Mutating a minibinder against YlqD

The target is the YlqD protein from Bacillaceae.

Target sequence: MQIIKKVTVKHVLTERMREKMMMDLKKDQQRLEKEIEQLRFQLQKQLKTVDTVRRTGEIKDRFYKEIDKRKEKINSSDFQRSQIEQLPLYTEMSSGHVDAMEEVEEGDEWPLPEQEIVVRDGKIIKIRQNRTDDDDGMV

Starting binder: DEDDLDELWEAFAVQAAGNEKIGEAMLKSIAEEPDVSQLRYQLRYLERGVRYTKRHPDLVTDDQRRRIQELVDVARRRLAEVEA

The two are predicted to dock like this:
Amino acid sequence: MQIIKKVTVKHVLTERMREKMMMDLKKDQQRLEKEIEQLRFQLQKQLKTVDTVRRTGEIKDRFYKEIDKRKEKINSSDFQRSQIEQLPLYTEMSSGHVDAMEEVEEGDEWPLPEQEIVVRDGKIIKIRQNRTDDDDGMV
Amino acid sequence: DEDDLDELWEAFAVQAAGNEKIGEAMLKSIAEEPDVSQLRYQLRYLERGVRYTKRHPDLVTDDQRRRIQELVDVARRRLAEVEA
Repeated sequence: MQIIKKVTVKHVLTERMREKMMMDLKKDQQRLEKEIEQLRFQLQKQLKTVDTVRRTGEIKDRFYKEIDKRKEKINSSDFQRSQIEQLPLYTEMSSGHVDAMEEVEEGDEWPLPEQEIVVRDGKIIKIRQNRTDDDDGMV
Repeated sequence: DEDDLDELWEAFAVQAAGNEKIGEAMLKSIAEEPDVSQLRYQLRYLERGVRYTKRHPDLVTDDQRRRIQELVDVARRRLAEVEA
């Protein structure tokens, strides 16, 4: 009889994976920089339509507040960056599950042994089926 | 894929918090952060880690769950202090 069981997926933190995560932070930084440029452009556009000192100050304060929020988000990625640089390379990180079909019959142990797939740079490098290896919940 | 990377970031936050050396450094960074906006960003990132532990309770150890929650609690307490 076939049943469906969950198999843990783990990813190896390789140099390539770390670089990909660093590039993701860089991509987010670049997006925020473009938003700052858009805000500066919109600020200048709105300033051309006002003719009082008080109204000019109000518009500037509002836009600079939004610009500063984005600058601070860019600066705060240092927290994540430092963690990426410190976590040991080749650590296996659990990222979720996939469903697998397994053959079962009378006399088999229950529950079934935990199973995991280890992925390194898009390639399955190991398949484990072991109660000791799968028992991370016994702290 | 962008969705895969998002969940990997969440798993990474939990793994880092549970690492003795890195988790201690994260706690120190939060405790010493003077900027409210930085502290809010750090809190939001850590809260994603806590949500990951609830979404995938079988993928995290009790120690990892406890440590990521501790970081959130410290960040919340600090944020309340600096905003007062």

Every structure and outcome here is a computed prediction, and none is a laboratory measurement.

The first mutant is W9Q/I22Y. In the binder's first helix, W9 lies against target M21, L25, Q80 and I84 and hydrogen-bonds to target D24; in its second, I22 touches target Q86 and L87. The pair is predicted to weaken binding greatly. The mutant has no reliable placement on the target, so its contacts cannot be read. Glutamine probably covers the hydrophobic patch less well than tryptophan, though the bulkier tyrosine could also be responsible.

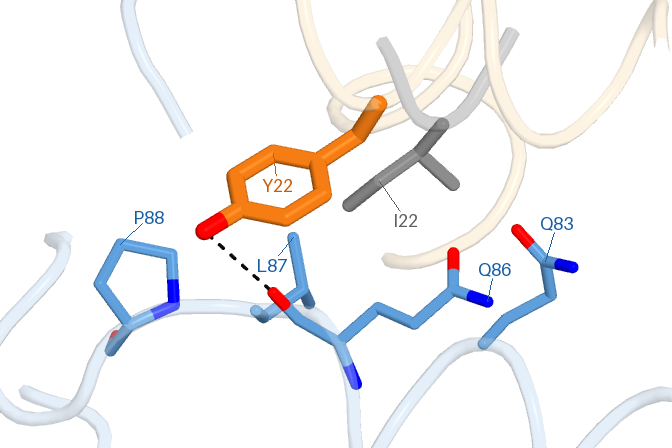
Binder mutation I22Y near target Q86 and L87, with the old side chain gray, the new one orange and target residues blue. The close-ups each come from a single predicted structure, whose polar contacts are dashed; some don't hold up in repeat predictions, and the text doesn't count them.

The starting binder remains the current lead and next receives E7K/L59Y. E7, in the first helix, only grazes target S95, while the loop residue L59 rests on target T8, S94, G96 and H97. This mutant is predicted to bind more weakly. Again its position is too uncertain to interpret. Tyrosine may fit poorly in leucine's place, but the charge reversal cannot be excluded.

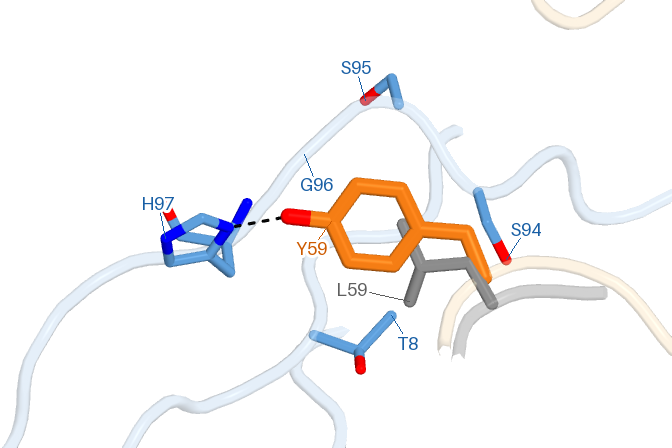
Binder mutation L59Y beside target T8, S94, G96 and H97.

Y41A/Y45V replaces two tyrosines in the binder's third helix. Y41 touches target S76 and hydrogen-bonds to Q80; Y45 lies on target F79 and Q80 and hydrogen-bonds to Q83. Binding is predicted to strengthen greatly, and the mutant becomes the current lead. A41 sits against target E72, N75 and S76, with a backbone hydrogen bond to S76, and V45 meets target S76, F79 and Q80. Smaller side chains probably let the helices settle together, outweighing the loss of the tyrosines' hydrogen bonds and the one from binder W9 to target D24. Neither mutation can be credited alone.

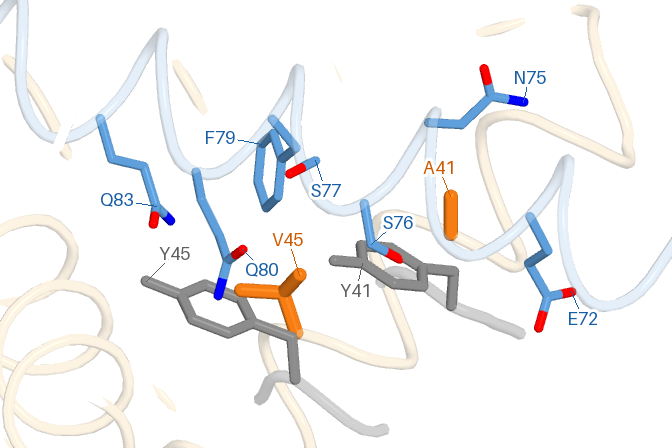
Binder mutations Y41A and Y45V facing target E72, N75, S76, F79 and Q80.

A41L/Q42M changes that alanine, which lies on target E72, N75 and S76, and its neighbor Q42, which touches target F79. The prediction is much weaker binding, with no dependable bound structure. Leucine may be too large for the space alanine fills, although this mutant alone cannot separate it from the methionine.

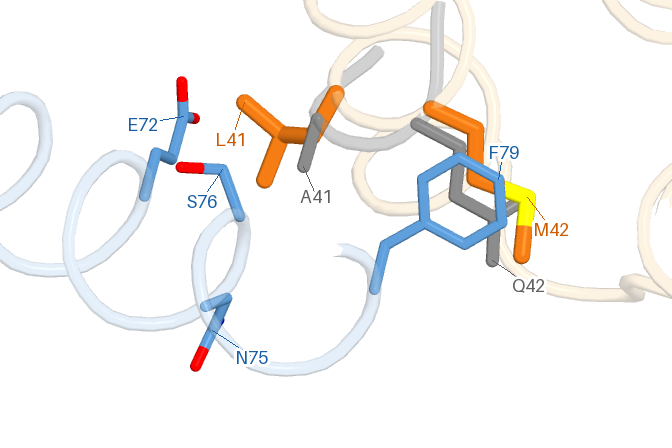
Binder mutations A41L and Q42M near target E72, N75, S76 and F79.

Next comes F12V/R44V. In the current lead, first-helix F12 reaches target L13, M17, M21, I84, L87 and M93, while third-helix R44 lies against the like-charged target K73. The mutant is predicted to bind more tightly, and both mutations are kept. V12 holds on to target I84, L87 and M93 and adds Q83, V44 just brushes target E72 and S76, and binder L8 gains target H11 and S95. Valine may seat the first helix better than phenylalanine, and removing charge repulsion could also help.

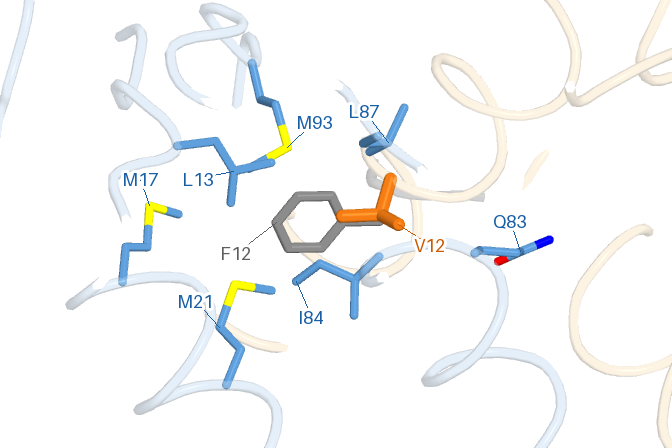
Binder mutation F12V among target M17, M21, Q83, I84, L87 and M93.

In L5R/Q42L, the mutated residues are first-helix L5, which touches target M21 and D24, and Q42, on target F79. Predicted binding is about the same, so the current lead stays. R5 forms a salt bridge with target D24 but loses M21 and approaches the positive K20, effects that may cancel. L42 keeps the contact with target F79.

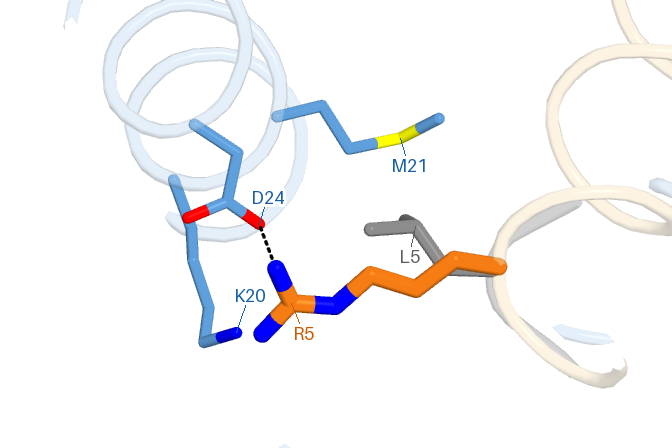
Binder mutation L5R near target K20, M21 and D24.

S37H/Q38S alters the start of the third helix, where both original residues hydrogen-bond to target N75. No real change in binding is predicted, and neither mutation is kept. H37 hydrogen-bonds to target E72 instead, S38 scarcely reaches N75, and binder R40 gains a salt bridge with E72. These polar contacts seem interchangeable.

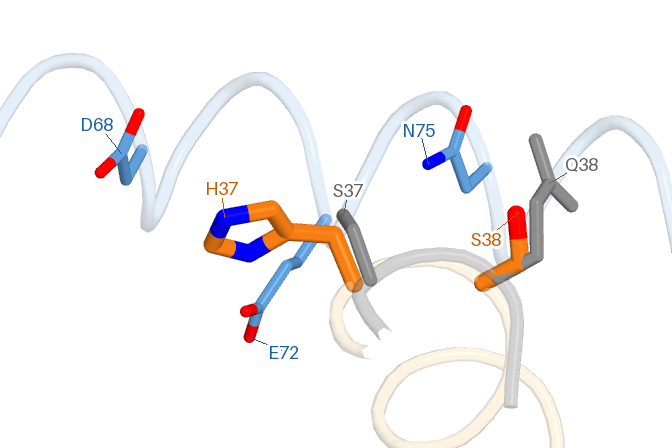
Binder mutations S37H and Q38S near target D68, E72 and N75.

M26L/V45F involves second-helix M26, which rests on target F79 and Q83, and V45, on target S76, F79 and Q80. Together they are predicted to weaken binding sharply. L26 keeps the methionine's partners, while F45 trades target S76 for Q83. Elsewhere, binder L46 loses target F79, binder A16 loses Q83 and binder L5 loses M21. The ring probably props the helices apart, though M26L may contribute.

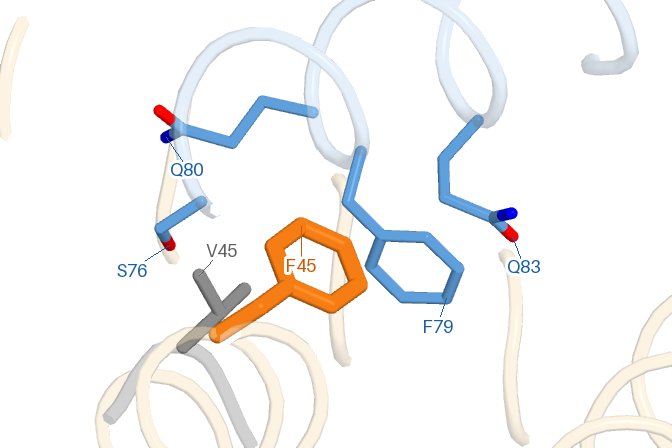
Binder mutation V45F against target S76, F79, Q80 and Q83.

Q42E/V44R acts on Q42, which touches target F79, and V44, which skims target E72 and S76. The mutant is predicted to bind about as well as the current lead and is set aside. E42 still meets F79, and R44 is back near target K73. Unless the glutamate masks a penalty, the arginine costs little, suggesting that the earlier gain owed more to F12V than to R44V.

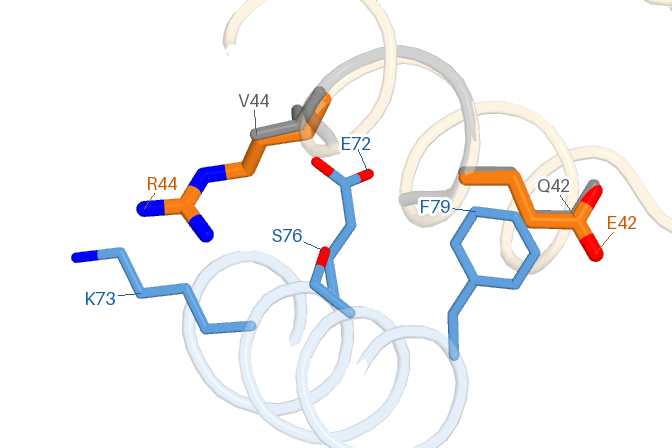
Binder mutations Q42E and V44R near target E72, K73, S76 and F79.

With A41S/V44A, the residues replaced are A41, set against target E72, N75 and S76, and the lightly touching V44. Predicted binding holds steady, and so does the current lead. S41 keeps the backbone hydrogen bond to target S76 and adds one to the backbone of E72, while A44 only grazes S76. Serine is apparently small enough to fit, but its extra bond brings no evident benefit.

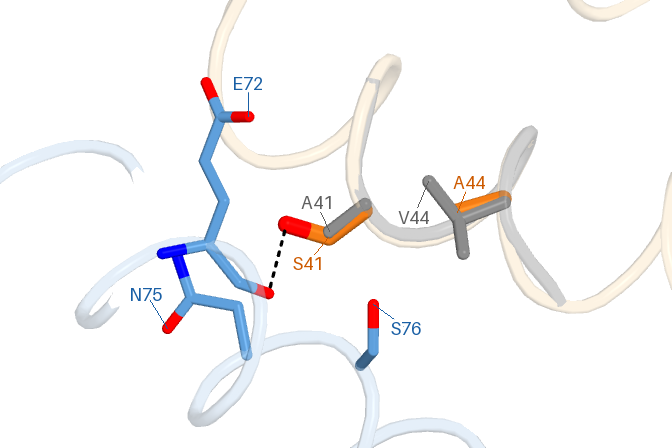
Binder mutations A41S and V44A beside target E72, N75 and S76.

Q42I/V45Y changes two residues that touch target F79, with V45 also meeting S76 and Q80. This mutant is predicted to bind far more weakly. I42 stays on F79, but Y45 shifts from target S76 to Q83, and binder L46 and L5 again lose target F79 and M21, respectively. The same pattern accompanied phenylalanine, so an aromatic ring at binder position 45 is the likely problem.

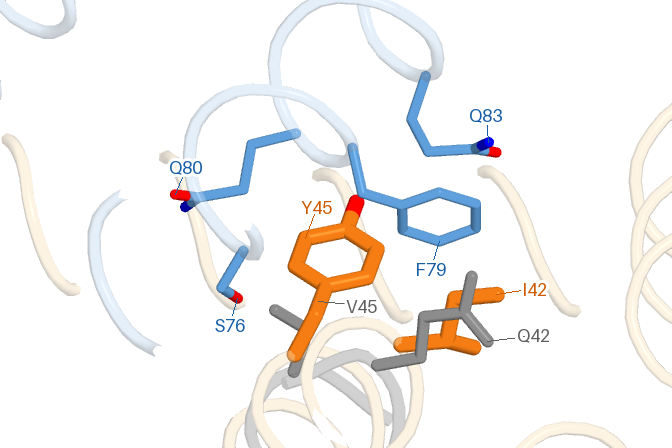
Binder mutations Q42I and V45Y facing target S76, F79, Q80 and Q83.

I22T/A41G shrinks I22, which lies on target Q86 and L87, and A41, on target E72, N75 and S76. The predicted effect on binding is negligible, and the mutations are dropped. T22 gives up L87 but hydrogen-bonds to the backbone of Q86. G41 loses alanine's packing yet keeps the backbone hydrogen bond to S76, suggesting that a close approach matters more here than side-chain contact.

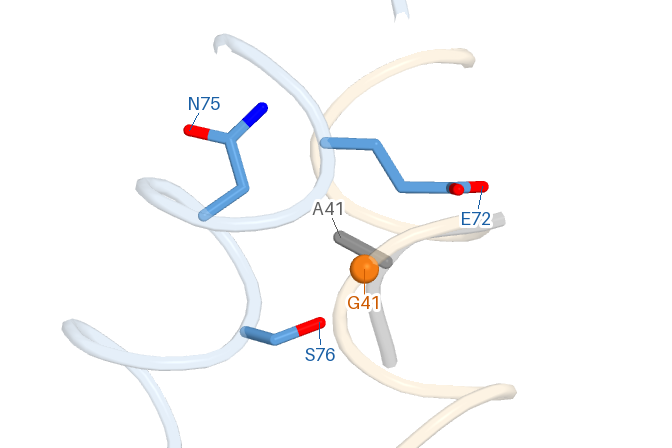
Binder mutation A41G next to target E72, N75 and S76.

In V12I/Q42M, V12 starts out against target Q83, I84, L87 and M93, and Q42 against target F79. Binding is predicted to be essentially unchanged, leaving the current lead in place. I12 adds target M21, and M42 stays on F79. The patch seems to accept either branched side chain. Since methionine is tolerated here, A41L becomes the likelier cause of the loss in A41L/Q42M.

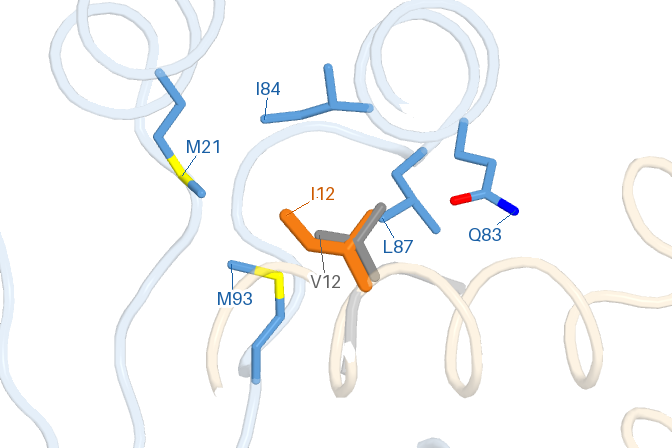
Binder mutation V12I among target M21, Q83, I84, L87 and M93.

L8R/A41M replaces first-helix L8, which touches target H11, M17 and S95, and A41, against target E72, N75 and S76. The pair is predicted to weaken binding substantially. R8 lies along target M17 and M21, leaving H11 and S95. M41 keeps alanine's neighbors but loses the backbone hydrogen bond to S76. Bulk at position 41 probably holds the helix away, and a charge beside the target's methionines may also be costly.

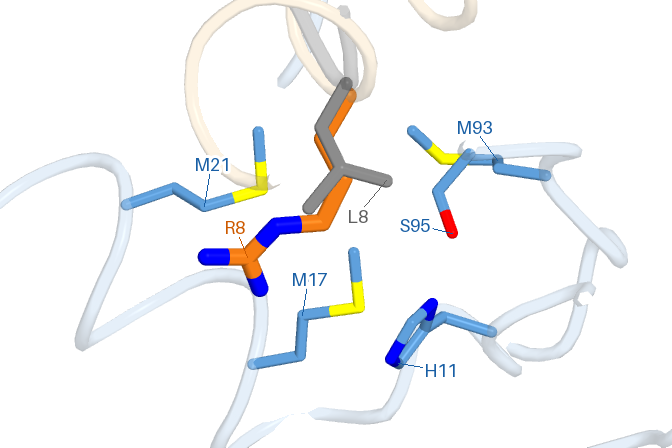
Binder mutation L8R near target H11, M17, M21 and S95.

L5V/Q42R returns to L5, on target M21 and D24, and Q42, on target F79. The mutant is predicted to bind about as tightly as before and is not adopted. V5 makes no consistent contact, while R42 still touches F79. Position 5 therefore seems to contribute little, and position 42 appears to accept either charge.

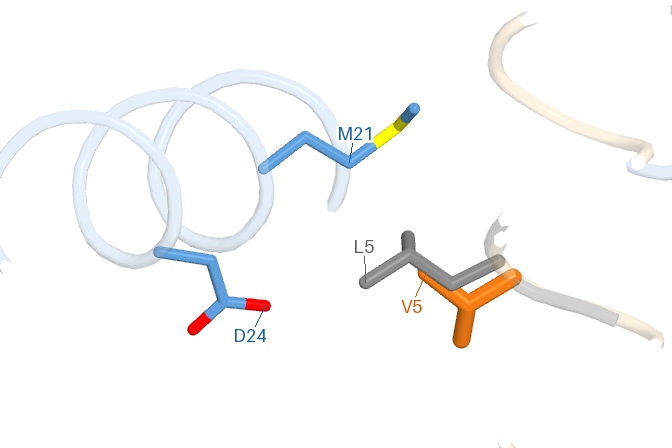
Binder mutation L5V near target M21 and D24.

A11H/Q15L lies in the first helix, where A11 only just reaches target M93 and S94, and Q15 touches target L87 and T91. The pair is predicted to strengthen binding and becomes the current lead. Binder H11 packs against target M93 and S94 and hydrogen-bonds to the backbone of S94, while L15 adds target M93. Binder D4 and E7 gain target S95, although binder L59 loses target S94 and H97. Better coverage of the hydrophobic M93 and the new hydrogen bond probably help, but their contributions cannot be separated.

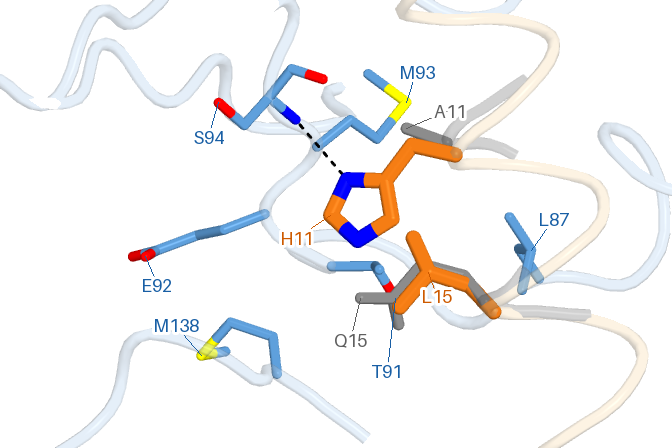
Binder mutations A11H and Q15L beside target L87, T91, M93 and S94.

The best design overall carries A11H/F12V/Q15L/Y41A/R44V/Y45V. It is predicted to bind much more tightly than the starting binder, with a confidently modelled interface.

Final binder: DEDDLDELWEHVAVLAAGNEKIGEAMLKSIAEEPDVSQLRAQLVVLERGVRYTKRHPDLVTDDQRRRIQELVDVARRRLAEVEA

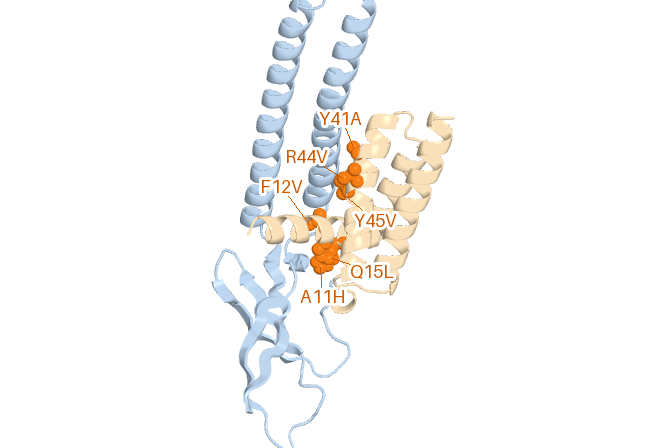
The final complex, with the target pale blue, the binder pale orange and the side chains that differ from the start as orange spheres.

The predictions favor a binder whose first helix covers the target's hydrophobic surface. That means valine or isoleucine at position 12 against target I84, L87 and M93, with histidine at 11 and leucine at 15 around target M93 and S94. Binder W9, on target M21, L25 and I84, is best retained, as are L8, M26 and L59, although each was replaced only alongside another mutation.

Against the target helix bearing S76, F79 and Q80, the predictions favor small side chains: alanine, serine or glycine at binder position 41 and valine at 45. They disfavor bulky residues at 41 and aromatic rings at 45. Binder positions 5, 37, 38, 42 and 44 appear tolerant, and adding a salt bridge or hydrogen bond does not by itself ensure tighter predicted binding.